# Heavy-chain and light-chain edits at a mixed helical surface of Toxin Doc

The chosen site on Toxin Doc poses a mixed chemical problem: an antibody must cover a greasy aromatic patch while also satisfying acidic, basic and amide side chains around it. Doc is the toxin of a bacterial toxin-antitoxin pair. All structures and outcomes described here were computed; none was measured in an assay.

Target, Toxin Doc: MRYLSTKEIIKINAKVILRYSPGEMIGIKDANALDMAVKQPSQAVFNQELYPEVYEKVAILAINLAKKHPFHNGNKRTALVAMLLFLQLNNCSVAFSRQEAVDFIIMITTSSLDFDSLKSKITNYLRQTAIK

Starting antibody, heavy and light variable domains: VH: EVQLQESGPSLVKPSQTLSLTCSVTGDSITIHRWNWIRKFPGNKLEYMGYIRYDGRTYYSPSLKSRISITRDTSKNQHYLQLNSVTSEDTATYYCASSRSPFFPSLVYWGQGTTLTVSS VL: DIVMTQSHKFMSTSVGHRVSITCKASQDIFDDLAWYQQKPGQSPKLLIYWASTRHTGVPDRFTGSGSGTDFTLTISNVQSEDLADYFCQQAYSPTFTFGGGTKLEIK

Predicted complex (target, then binder):
């Protein structure tokens, strides 16, 4: 399993701001939220991963980046790019377009579901859209 | 602004193939999802299946042996084909669009076309 | 398939009153529920998605509530033009099945 590092996610955030919202402040707003977003996908207890499935790991990453706002700006676009890159680095493909990826992030940010319910919903959806 | 319109025969004989066209204006069928639904006498709706912007399809298990959904992107049309029809296939047929897997609700609907299966 | 059940096929009310239409899913569908209105001679029209989010242009008197397996469409201050069939649909997993429908009659 290839995880994204803190440095990689920071680079993604800087790149999405420079490309799509130049002039907005680049930087970390909440370092604890960023640390959680980076580390939670690999979290384990008694050498058992809490989130063993790739789609569950991606769901957690996307939720934490899009809703917990670890950066001052660009959190939604960072979540989208990080999710797609995480899947690609782990030889996983999902069958959705650019518009569907935008709709995915809109769904995450507007959802009133609690964290575990939202994670389960997203995991199930990503699994359904996987390309074998 | 987005408009869908069903067209095809109003009468089909048992054992024949039902063929319907959905013509789309105001949007391209190379985006979103394009669905078929039918409403039976007795007011019951049945979800039949969809074709995606990329040509991949989903078919309801109860229809999977008989149904085909295809498209022609140059005409901005998608098509329903249902083989070996019986009187139980008599219904009003709708095409409808849904935005994405995360917005699977059927936002734009055609007017519907009533098809009767009778000898 | 996920079975969607609307226990009341018919409901009757008066203008200005409040009515609630229920829908039950055979399994947890979270908030992936849509409500449609079909007036006589018309195609279905989307009212609510994600259980409680009104589609653009839908009057405030239509509200959706619930999650998991139990869902409700409430129509406050019922108007004569609300005479229609109302269908729920699960939007969680294909096949996207519909409820049996509830016909609202206005006295």
């Amino acid at each position: 399993m290839r995880y994204l590092s803190t440095k990689e996610i920071i680079k993604i955030n800087a790149k999405v701001i420079l490309r799509y919202s130049p002039g907005e402040m680049i930087g970390i707003k909440d370092a604890n939220a960023l640390d959680m977003a980076v580390k939670q996908p690999s979290q384990a207890v008694f050498n058992q991963e809490l989130y063993p499935e790739v789609y569950e790991k991606v769901a957690i990453l996307a939720i934490n980046l899009a809703k917990k706002h670890p950066f001052h700006n660009g959190n939604k676009r960072t979540a989208l790019v990080a999710m797609l890159l995480f899947l690609q680095l782990n030889n996983c493909s999902v069958a959705f377009s650019r518009q569907e990826a935008v709709d995915f992030i809109i769904m995450i940010t507007t959802s009133s579901l609690d964290f575990d319910s939202l994670k389960s919903k997203i995991t199930n959806y990503l699994r359904q859209t996987a390309i074998k | 602004e987005v408009q869908l319109q069903e067209s095809g025969p109003s009468l089909v004989k048992p054992s024949q193939t039902l063929s319907l066209t959905c013509s789309v204006t105001g949007d391209s069928i190379t985006i979103h999802r394009w669905n078929w639904i039918r409403k039976f006498p007795g007011n019951k709706l049945e979800y039949m299946g969809y074709i995606r912007y990329d040509g991949r399809t989903y078919y309801s298990p109860s229809l999977k042996s008989r149904i085909s959904i295809t498209r022609d992107t140059s005409k901005n049309q998608h098509y329903l084909q249902l083989n070996s029809v019986t009187s139980e296939d008599t219904a009003t047929y709708y095409c409808a669009s849904s935005r994405s897997p995360f917005f699977p609700s059927l936002v734009y609907w055609g007017q519907g076309t009533t098809l009767t299966v009778s000898s | 398939d996920i079975v969607m059940t609307q226990s009341h096929k018919f409901m009757s009310t008066s203008v200005g009153h409040r009515v609630s239409i229920t829908c039950k899913a055979s399994q947890d569908i979270f908030d992936d529920l849509a409500w449609y209105q079909q007036k006589p001679g018309q195609s279905p029209k989307l009212l609510i998605y994600w259980a409680s989010t009104r589609h653009t242009g839908v009057p405030d008197r239509f509200t959706g509530s619930g999650s998991g397996t139990d869902f409700t469409l409430t129509i406050s201050n019922v108007q004569s033009e609300d005479l229609a069939d109302y269908f729920c649909q699960q939007a969680y997993s294909p096949t996207f099945t519909f409820g049996g429908g509830t016909k609202l009659e206005i006295k």

Residues are numbered sequentially along each chain. The target site is largely helical. Phe96, Phe104, Met107 and Tyr125 form its apolar part, Glu100 and Asp103 supply negative charge, and Lys121 supplies positive charge. Asn124 and Gln128 add polar amides. In the starting model, the heavy chain covered the acidic and aromatic side, while the light chain faced Lys121, Asn124 and the loop around Leu113.

## 1. Heavy-chain Phe102 to Asn

Heavy-chain Phe102, in CDR-H3, lay against target Asp103, Phe104, Met107 and Tyr125. The edit replaced its ring with a small amide. The predicted effect on target engagement was a reduction relative to the best design so far, which remained the starting antibody. The variant gave no reliable modelled pose, so its new contacts could not be read. A likely reason is that a polar amide suits Phe104 and Met107 poorly.

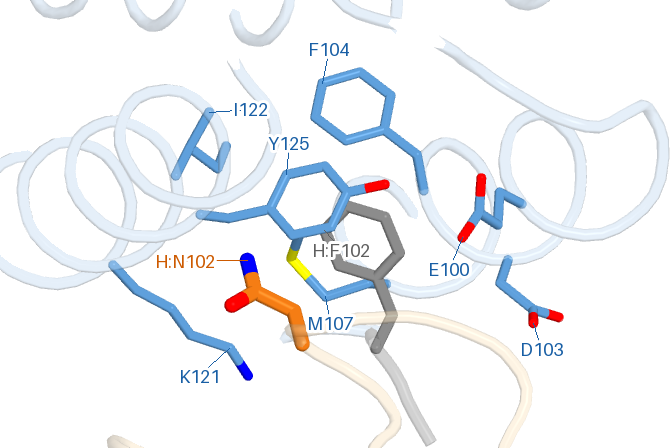
Close-up of heavy-chain Phe102 to Asn near target Phe104, Met107 and Tyr125, with the old side chain gray, the new one orange and the target's residues blue. In every panel, a dashed line is a polar contact in that particular model; only those that persist from model to model count as bonds in the text.

## 2. Heavy-chain Pro101 to Trp

Heavy-chain Pro101, the neighboring CDR-H3 residue, rested on target Glu100. The edit put a large indole in place of the compact proline ring. With it adopted, the target was predicted to be held more weakly, and the starting antibody stayed in place. Again the model settled on no trustworthy pose. The bulk of Trp may have been hard to accommodate here.

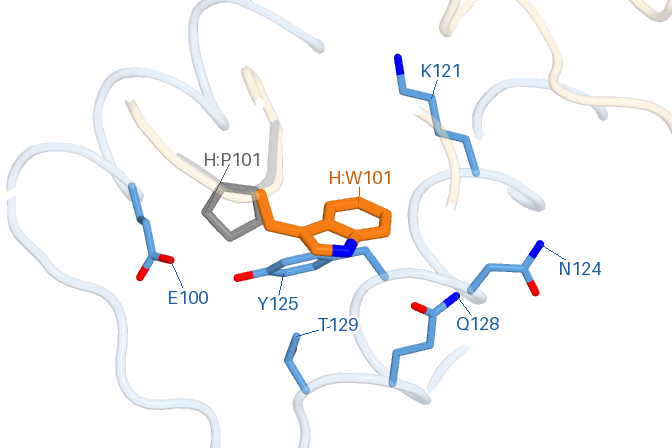
Close-up of heavy-chain Pro101 to Trp near target Glu100, Tyr125, Gln128 and Thr129.

## 3. Heavy-chain Phe102 to Val

This edit returned to heavy-chain Phe102 and its contacts with target Asp103, Phe104, Met107 and Tyr125, substituting a smaller, branched apolar side chain. The variant's predicted grip on the target was about the same as before, so the edit was not carried forward. Val102 touched the same four residues, which suggests that an apolar side chain could serve here without a ring.

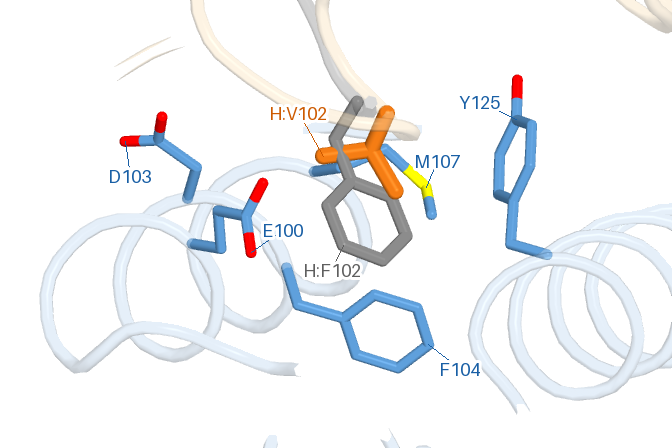
Close-up of heavy-chain Phe102 to Val near target Asp103, Phe104, Met107 and Tyr125.

## 4. Light-chain Pro94 to Leu

Light-chain Pro94, in CDR-L3, made only marginal contact with target Gln128. The edit introduced a longer, more flexible apolar side chain. Carrying Leu94, the binder was expected to attach more firmly, and this variant became the best design so far. Leu94 lay against Gln128, and its backbone formed a hydrogen bond to the same residue. The fuller contact probably accounts for the gain.

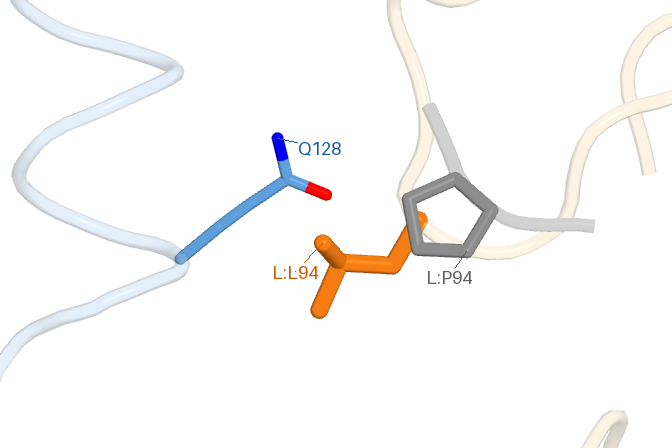
Close-up of light-chain Pro94 to Leu near target Gln128.

## 5. Light-chain Leu94 to His

Light-chain Leu94 now touched target Gln128 and hydrogen-bonded to it through its backbone. The edit exchanged the apolar side chain for a polar imidazole. The predicted effect on engagement was a reduction relative to the best design so far, which kept Leu94. His94 still touched Gln128 and hydrogen-bonded to it through its side chain, but the backbone bond was gone. The new polar bond apparently did not make up for the loss of leucine.

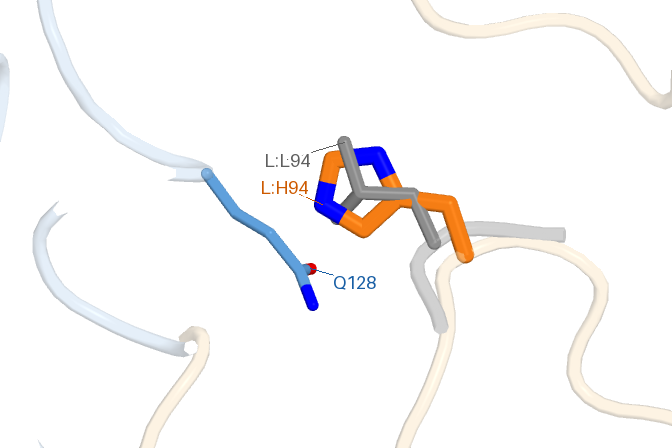
Close-up of light-chain Leu94 to His near target Gln128.

## 6. Heavy-chain Ser100 to Asp

Heavy-chain Ser100, in CDR-H3, sat against target Glu100 and Asp103 and hydrogen-bonded to Asp103. The edit replaced its small hydroxyl group with a carboxylate. With Asp100 adopted, the target was predicted to be held far more weakly, and Ser100 was retained. No dependable pose emerged. Repulsion is the likely reason, since the edit placed a negative charge beside two acidic target residues.

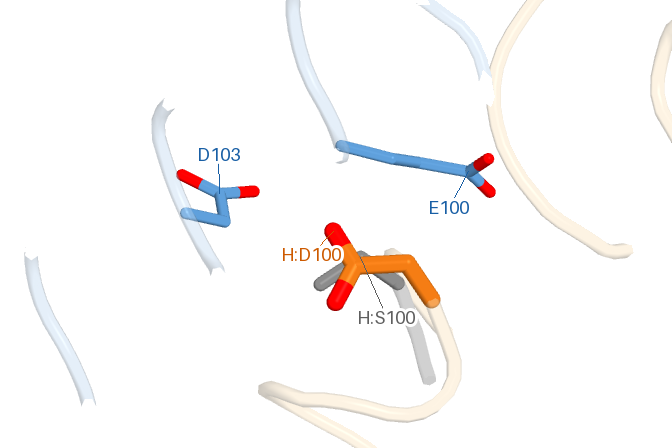
Close-up of heavy-chain Ser100 to Asp near target Glu100 and Asp103.

## 7. Light-chain Thr53 to Arg with Tyr92 to Trp

Two light-chain edits were made together. Thr53, in CDR-L2, had no steady target contact. Tyr92, in CDR-L3, lay against target Asn124, and its backbone hydrogen-bonded to Asn124 and Gln128. The double variant's predicted grip was far tighter than before, and both edits were carried forward.

The Arg53 side chain hydrogen-bonded to the backbone of Thr110 and to Ser112. Trp92 kept the backbone bonds and reached Lys121 as well as Asn124. Leu94 lost its backbone bond to Gln128. Longer reach at both positions plausibly helped, but the pair does not show how much each edit contributed.

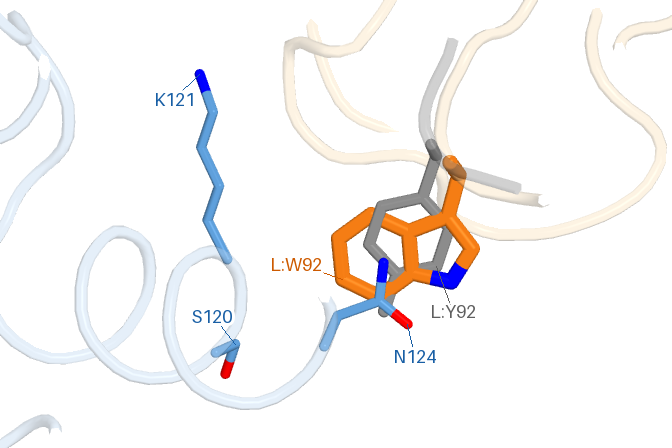
Close-up of light-chain Tyr92 to Trp near target Ser120, Lys121 and Asn124.

## 8. Heavy-chain Phe103 to Tyr

Heavy-chain Phe103, in CDR-H3, contacted target Asp103 and Ile106. The edit added a hydroxyl group to its ring. Carrying Tyr103, the binder was expected to attach less firmly, so Phe103 stayed. Tyr103 kept Asp103 but lost Ile106, and light-chain Arg53 lost its bond to Ser112. The added polarity may have suited the apolar Ile106 less well.

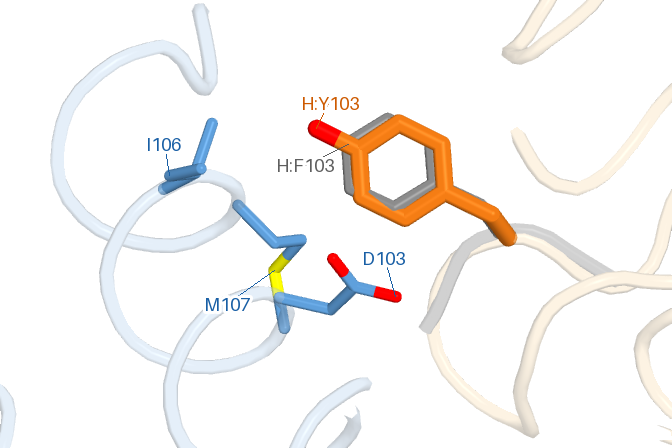
Close-up of heavy-chain Phe103 to Tyr near target Asp103, Ile106 and Met107.

## 9. Heavy-chain Phe102 to Tyr with light-chain Phe30 to Tyr

Both edits added a ring hydroxyl. Heavy-chain Phe102 now touched target Phe96 as well as Asp103, Phe104, Met107 and Tyr125, while light-chain Phe30, in CDR-L1, covered Ser117 and Ser120. The predicted effect on engagement was neutral, with the pair comparable to the best design so far, which was left unchanged. Both tyrosines kept every contact of the residues they replaced, consistent with the rings mattering more than the added hydroxyls.

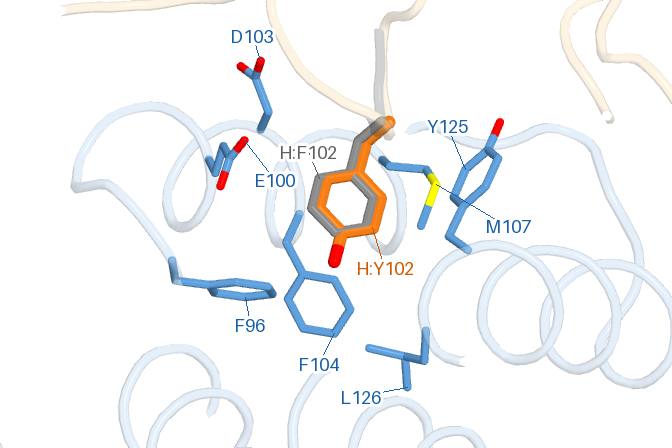
Close-up of heavy-chain Phe102 to Tyr near target Phe96, Asp103, Phe104, Met107 and Tyr125.

## 10. Heavy-chain Phe102 to Leu

The same heavy-chain Phe102, with its five target contacts, was exchanged for a flexible, non-aromatic side chain. With Leu102 adopted, the target was predicted to be held far more weakly, and Phe102 remained. Leu102 kept Phe104, Met107 and Tyr125 but lost Phe96 and Asp103. Nearby, heavy-chain Ser100 lost its hydrogen bond to Asp103, and light-chain Asp32 lost one to Tyr125. These losses fit the outcome, although they do not explain why Val102 had been tolerated in the earlier background.

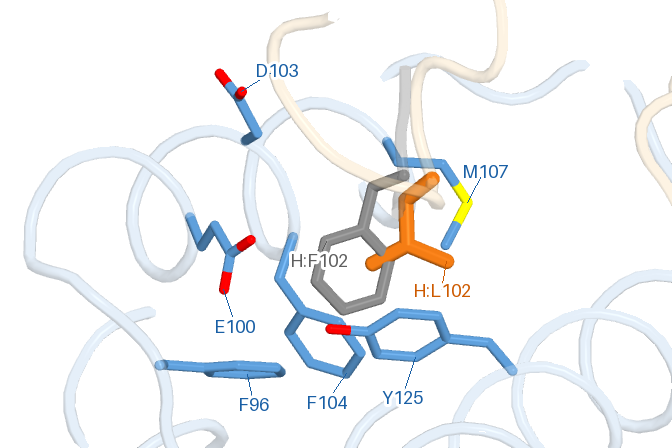
Close-up of heavy-chain Phe102 to Leu near target Phe96, Asp103, Phe104, Met107 and Tyr125.

## 11. Light-chain Asp32 to Asn with Trp50 to Arg

Light-chain Asp32, in CDR-L1, formed a salt bridge with target Lys121 and a hydrogen bond to Tyr125. Trp50, in CDR-L2, covered Met107. The edits removed a negative charge and added a positive one. The double variant's predicted grip was far looser than before, and neither edit was kept.

Asn32 had only slight contact with Lys121. Arg50 gained hydrogen bonds to Thr110 but gave up Met107 and brought its charge close to Lys121. Unfavorable charge near this lysine is the likely reason, though the two effects cannot be separated.

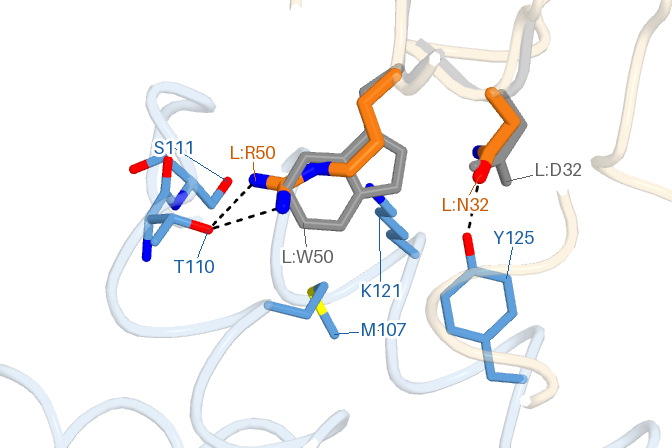
Close-up of light-chain Trp50 to Arg and Asp32 to Asn near target Met107, Thr110, Lys121 and Tyr125.

## 12. Light-chain Trp92 to Tyr with Leu94 to His

Light-chain Trp92 lay against target Lys121 and Asn124, with backbone bonds to Asn124 and Gln128, while Leu94 touched Gln128. Carrying both edits, the binder was expected to attach less firmly, so Trp92 and Leu94 stayed. Tyr92 kept the backbone bonds but lost Lys121. His94 hydrogen-bonded to Gln128 through both backbone and side chain. The smaller ring at position 92 may have cost contact, but the pair leaves the shares unresolved.

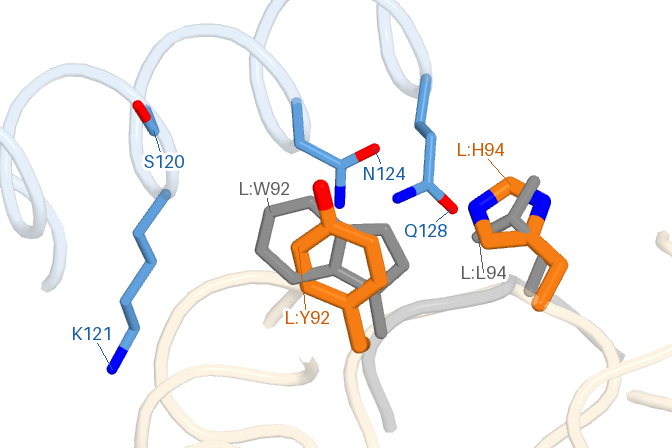
Close-up of light-chain Trp92 to Tyr and Leu94 to His near target Ser120, Lys121, Asn124 and Gln128.

## 13. Light-chain Asp32 to Trp with Leu94 to Thr

Light-chain Asp32 held target Lys121 and Tyr125, and Leu94 touched Gln128. The edits put a large neutral ring at position 32 and a small polar side chain at position 94. The predicted effect was a large reduction relative to the best design so far, which was unchanged. Trp32 touched Met107 and Lys121, and Thr94 hydrogen-bonded to Gln128. Asp32's salt bridge to Lys121 was gone, as was that of neighboring Asp31. Lost charge pairing probably contributed, with Thr94's share unknown.

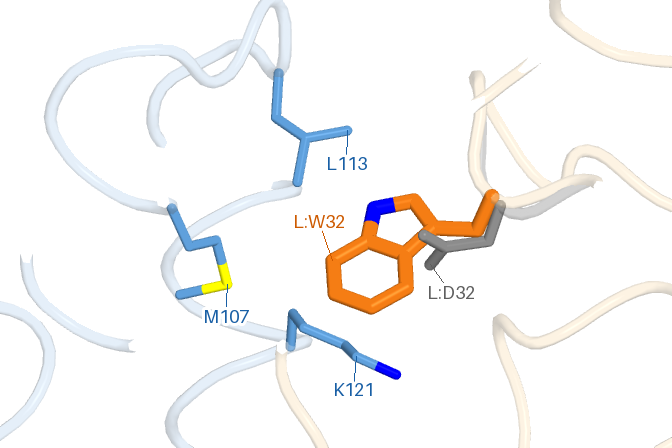
Close-up of light-chain Asp32 to Trp near target Met107, Leu113 and Lys121, with the old binder laid onto the new pose.

## 14. Heavy-chain Arg52 to Tyr

Heavy-chain Arg52, in CDR-H2, made only slight contact with target Ala95. The edit exchanged its charged chain for a phenol ring. With Tyr52 adopted, the target was predicted to be held about equally tightly, and Arg52 was retained. Tyr52 touched and hydrogen-bonded to Glu100, but neighboring Tyr53 no longer lay against that residue. The new contact may simply have replaced an old one.

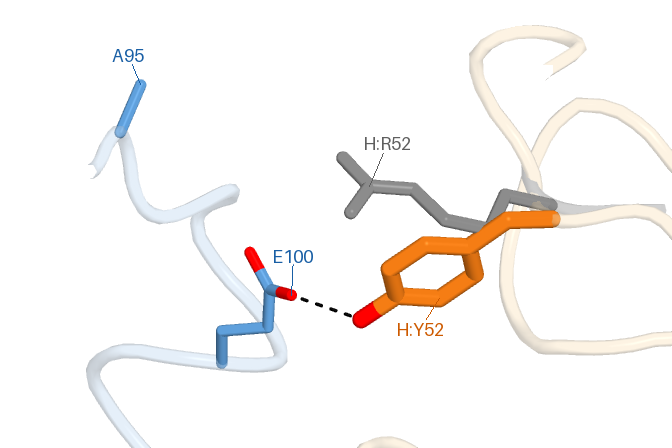
Close-up of heavy-chain Arg52 to Tyr near target Ala95 and Glu100.

## 15. Heavy-chain Pro101 to Ile

Heavy-chain Pro101 now touched target Glu100 and Thr129. The edit introduced a branched apolar side chain, much smaller than Trp. The variant's predicted grip was tighter than before, and it became the best design so far. Ile101 contacted Gln128 and Thr129, while heavy-chain Phe102 gained contact with Glu100. A moderate apolar side chain seems to suit this spot.

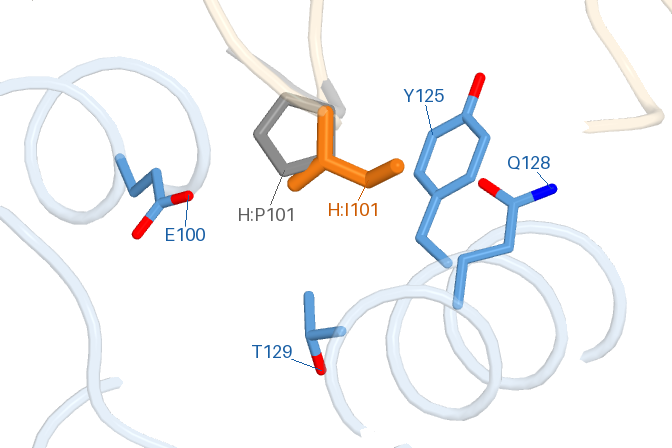
Close-up of heavy-chain Pro101 to Ile near target Glu100, Tyr125, Gln128 and Thr129.

## 16. Heavy-chain Tyr53 to His with light-chain Leu94 to Asp

Heavy-chain Tyr53, in CDR-H2, touched target Ser97 and Glu100 and hydrogen-bonded to Glu100. Light-chain Leu94 touched Gln128. Carrying both edits, the binder was expected to attach less firmly, and neither was adopted. His53 kept only Ser97, and Asp94 scarcely met Gln128. Lost contact at both positions is the likely reason, with the shares unresolved.

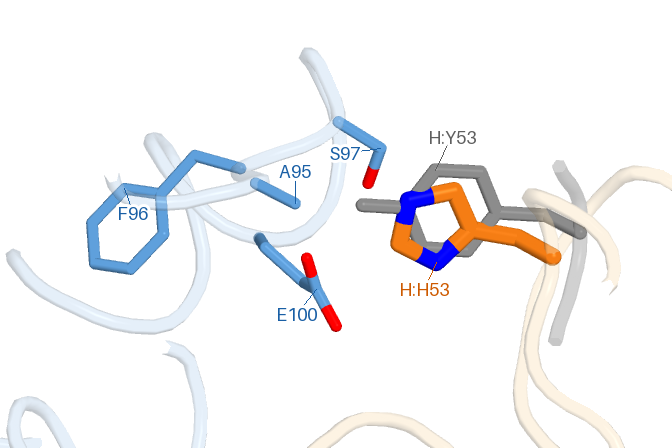
Close-up of heavy-chain Tyr53 to His near target Ala95, Phe96, Ser97 and Glu100.

## The final design

The best design overall was the variant from trial 15. It carried heavy-chain Pro101 to Ile and light-chain Thr53 to Arg, Tyr92 to Trp and Pro94 to Leu, and was predicted to bind far better than the starting antibody.

Final antibody, heavy and light variable domains: VH: EVQLQESGPSLVKPSQTLSLTCSVTGDSITIHRWNWIRKFPGNKLEYMGYIRYDGRTYYSPSLKSRISITRDTSKNQHYLQLNSVTSEDTATYYCASSRSIFFPSLVYWGQGTTLTVSS VL: DIVMTQSHKFMSTSVGHRVSITCKASQDIFDDLAWYQQKPGQSPKLLIYWASRRHTGVPDRFTGSGSGTDFTLTISNVQSEDLADYFCQQAWSLTFTFGGGTKLEIK

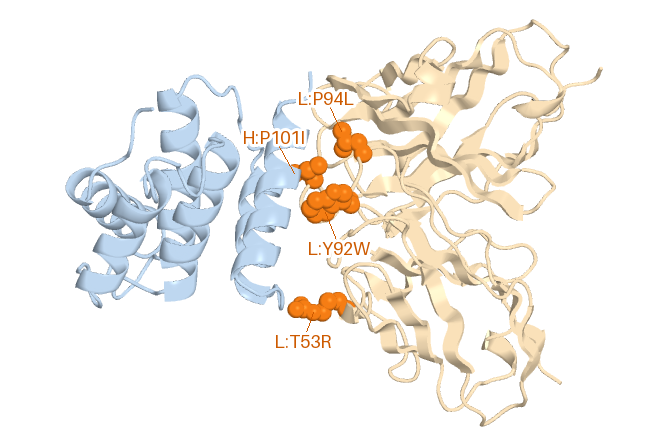
The whole final complex, with the target pale blue, the binder pale orange and the side chains that differ from the start shown as orange spheres.

## What this target wants from a binder

The predictions favored an aromatic residue at heavy-chain 102, set against target Phe96, Phe104, Met107 and Tyr125. Phe served well, and Tyr appeared tolerated in a paired trial. Val matched Phe in the starting background, but Asn and, later, Leu fared worse. At heavy-chain 103, Phe was favored over Tyr beside Ile106.

Next to target Glu100 and Asp103, the predictions favored a small, uncharged Ser at heavy-chain 100 and disfavored added negative charge. Heavy-chain 101 favored medium-sized, apolar Ile over Pro, while Trp fared worse than Pro.

Around target Lys121, retaining light-chain Asp32 was favored; both replacements fared far worse, though always alongside another edit. Trp50 over Met107 also seemed worth keeping, with the same caution. Arg53 and Trp92 were favored as a pair, without proof of their separate value. At light-chain 94, beside Gln128, apolar Leu was favored over Pro and His; Thr and Asp appeared only in weaker pairs.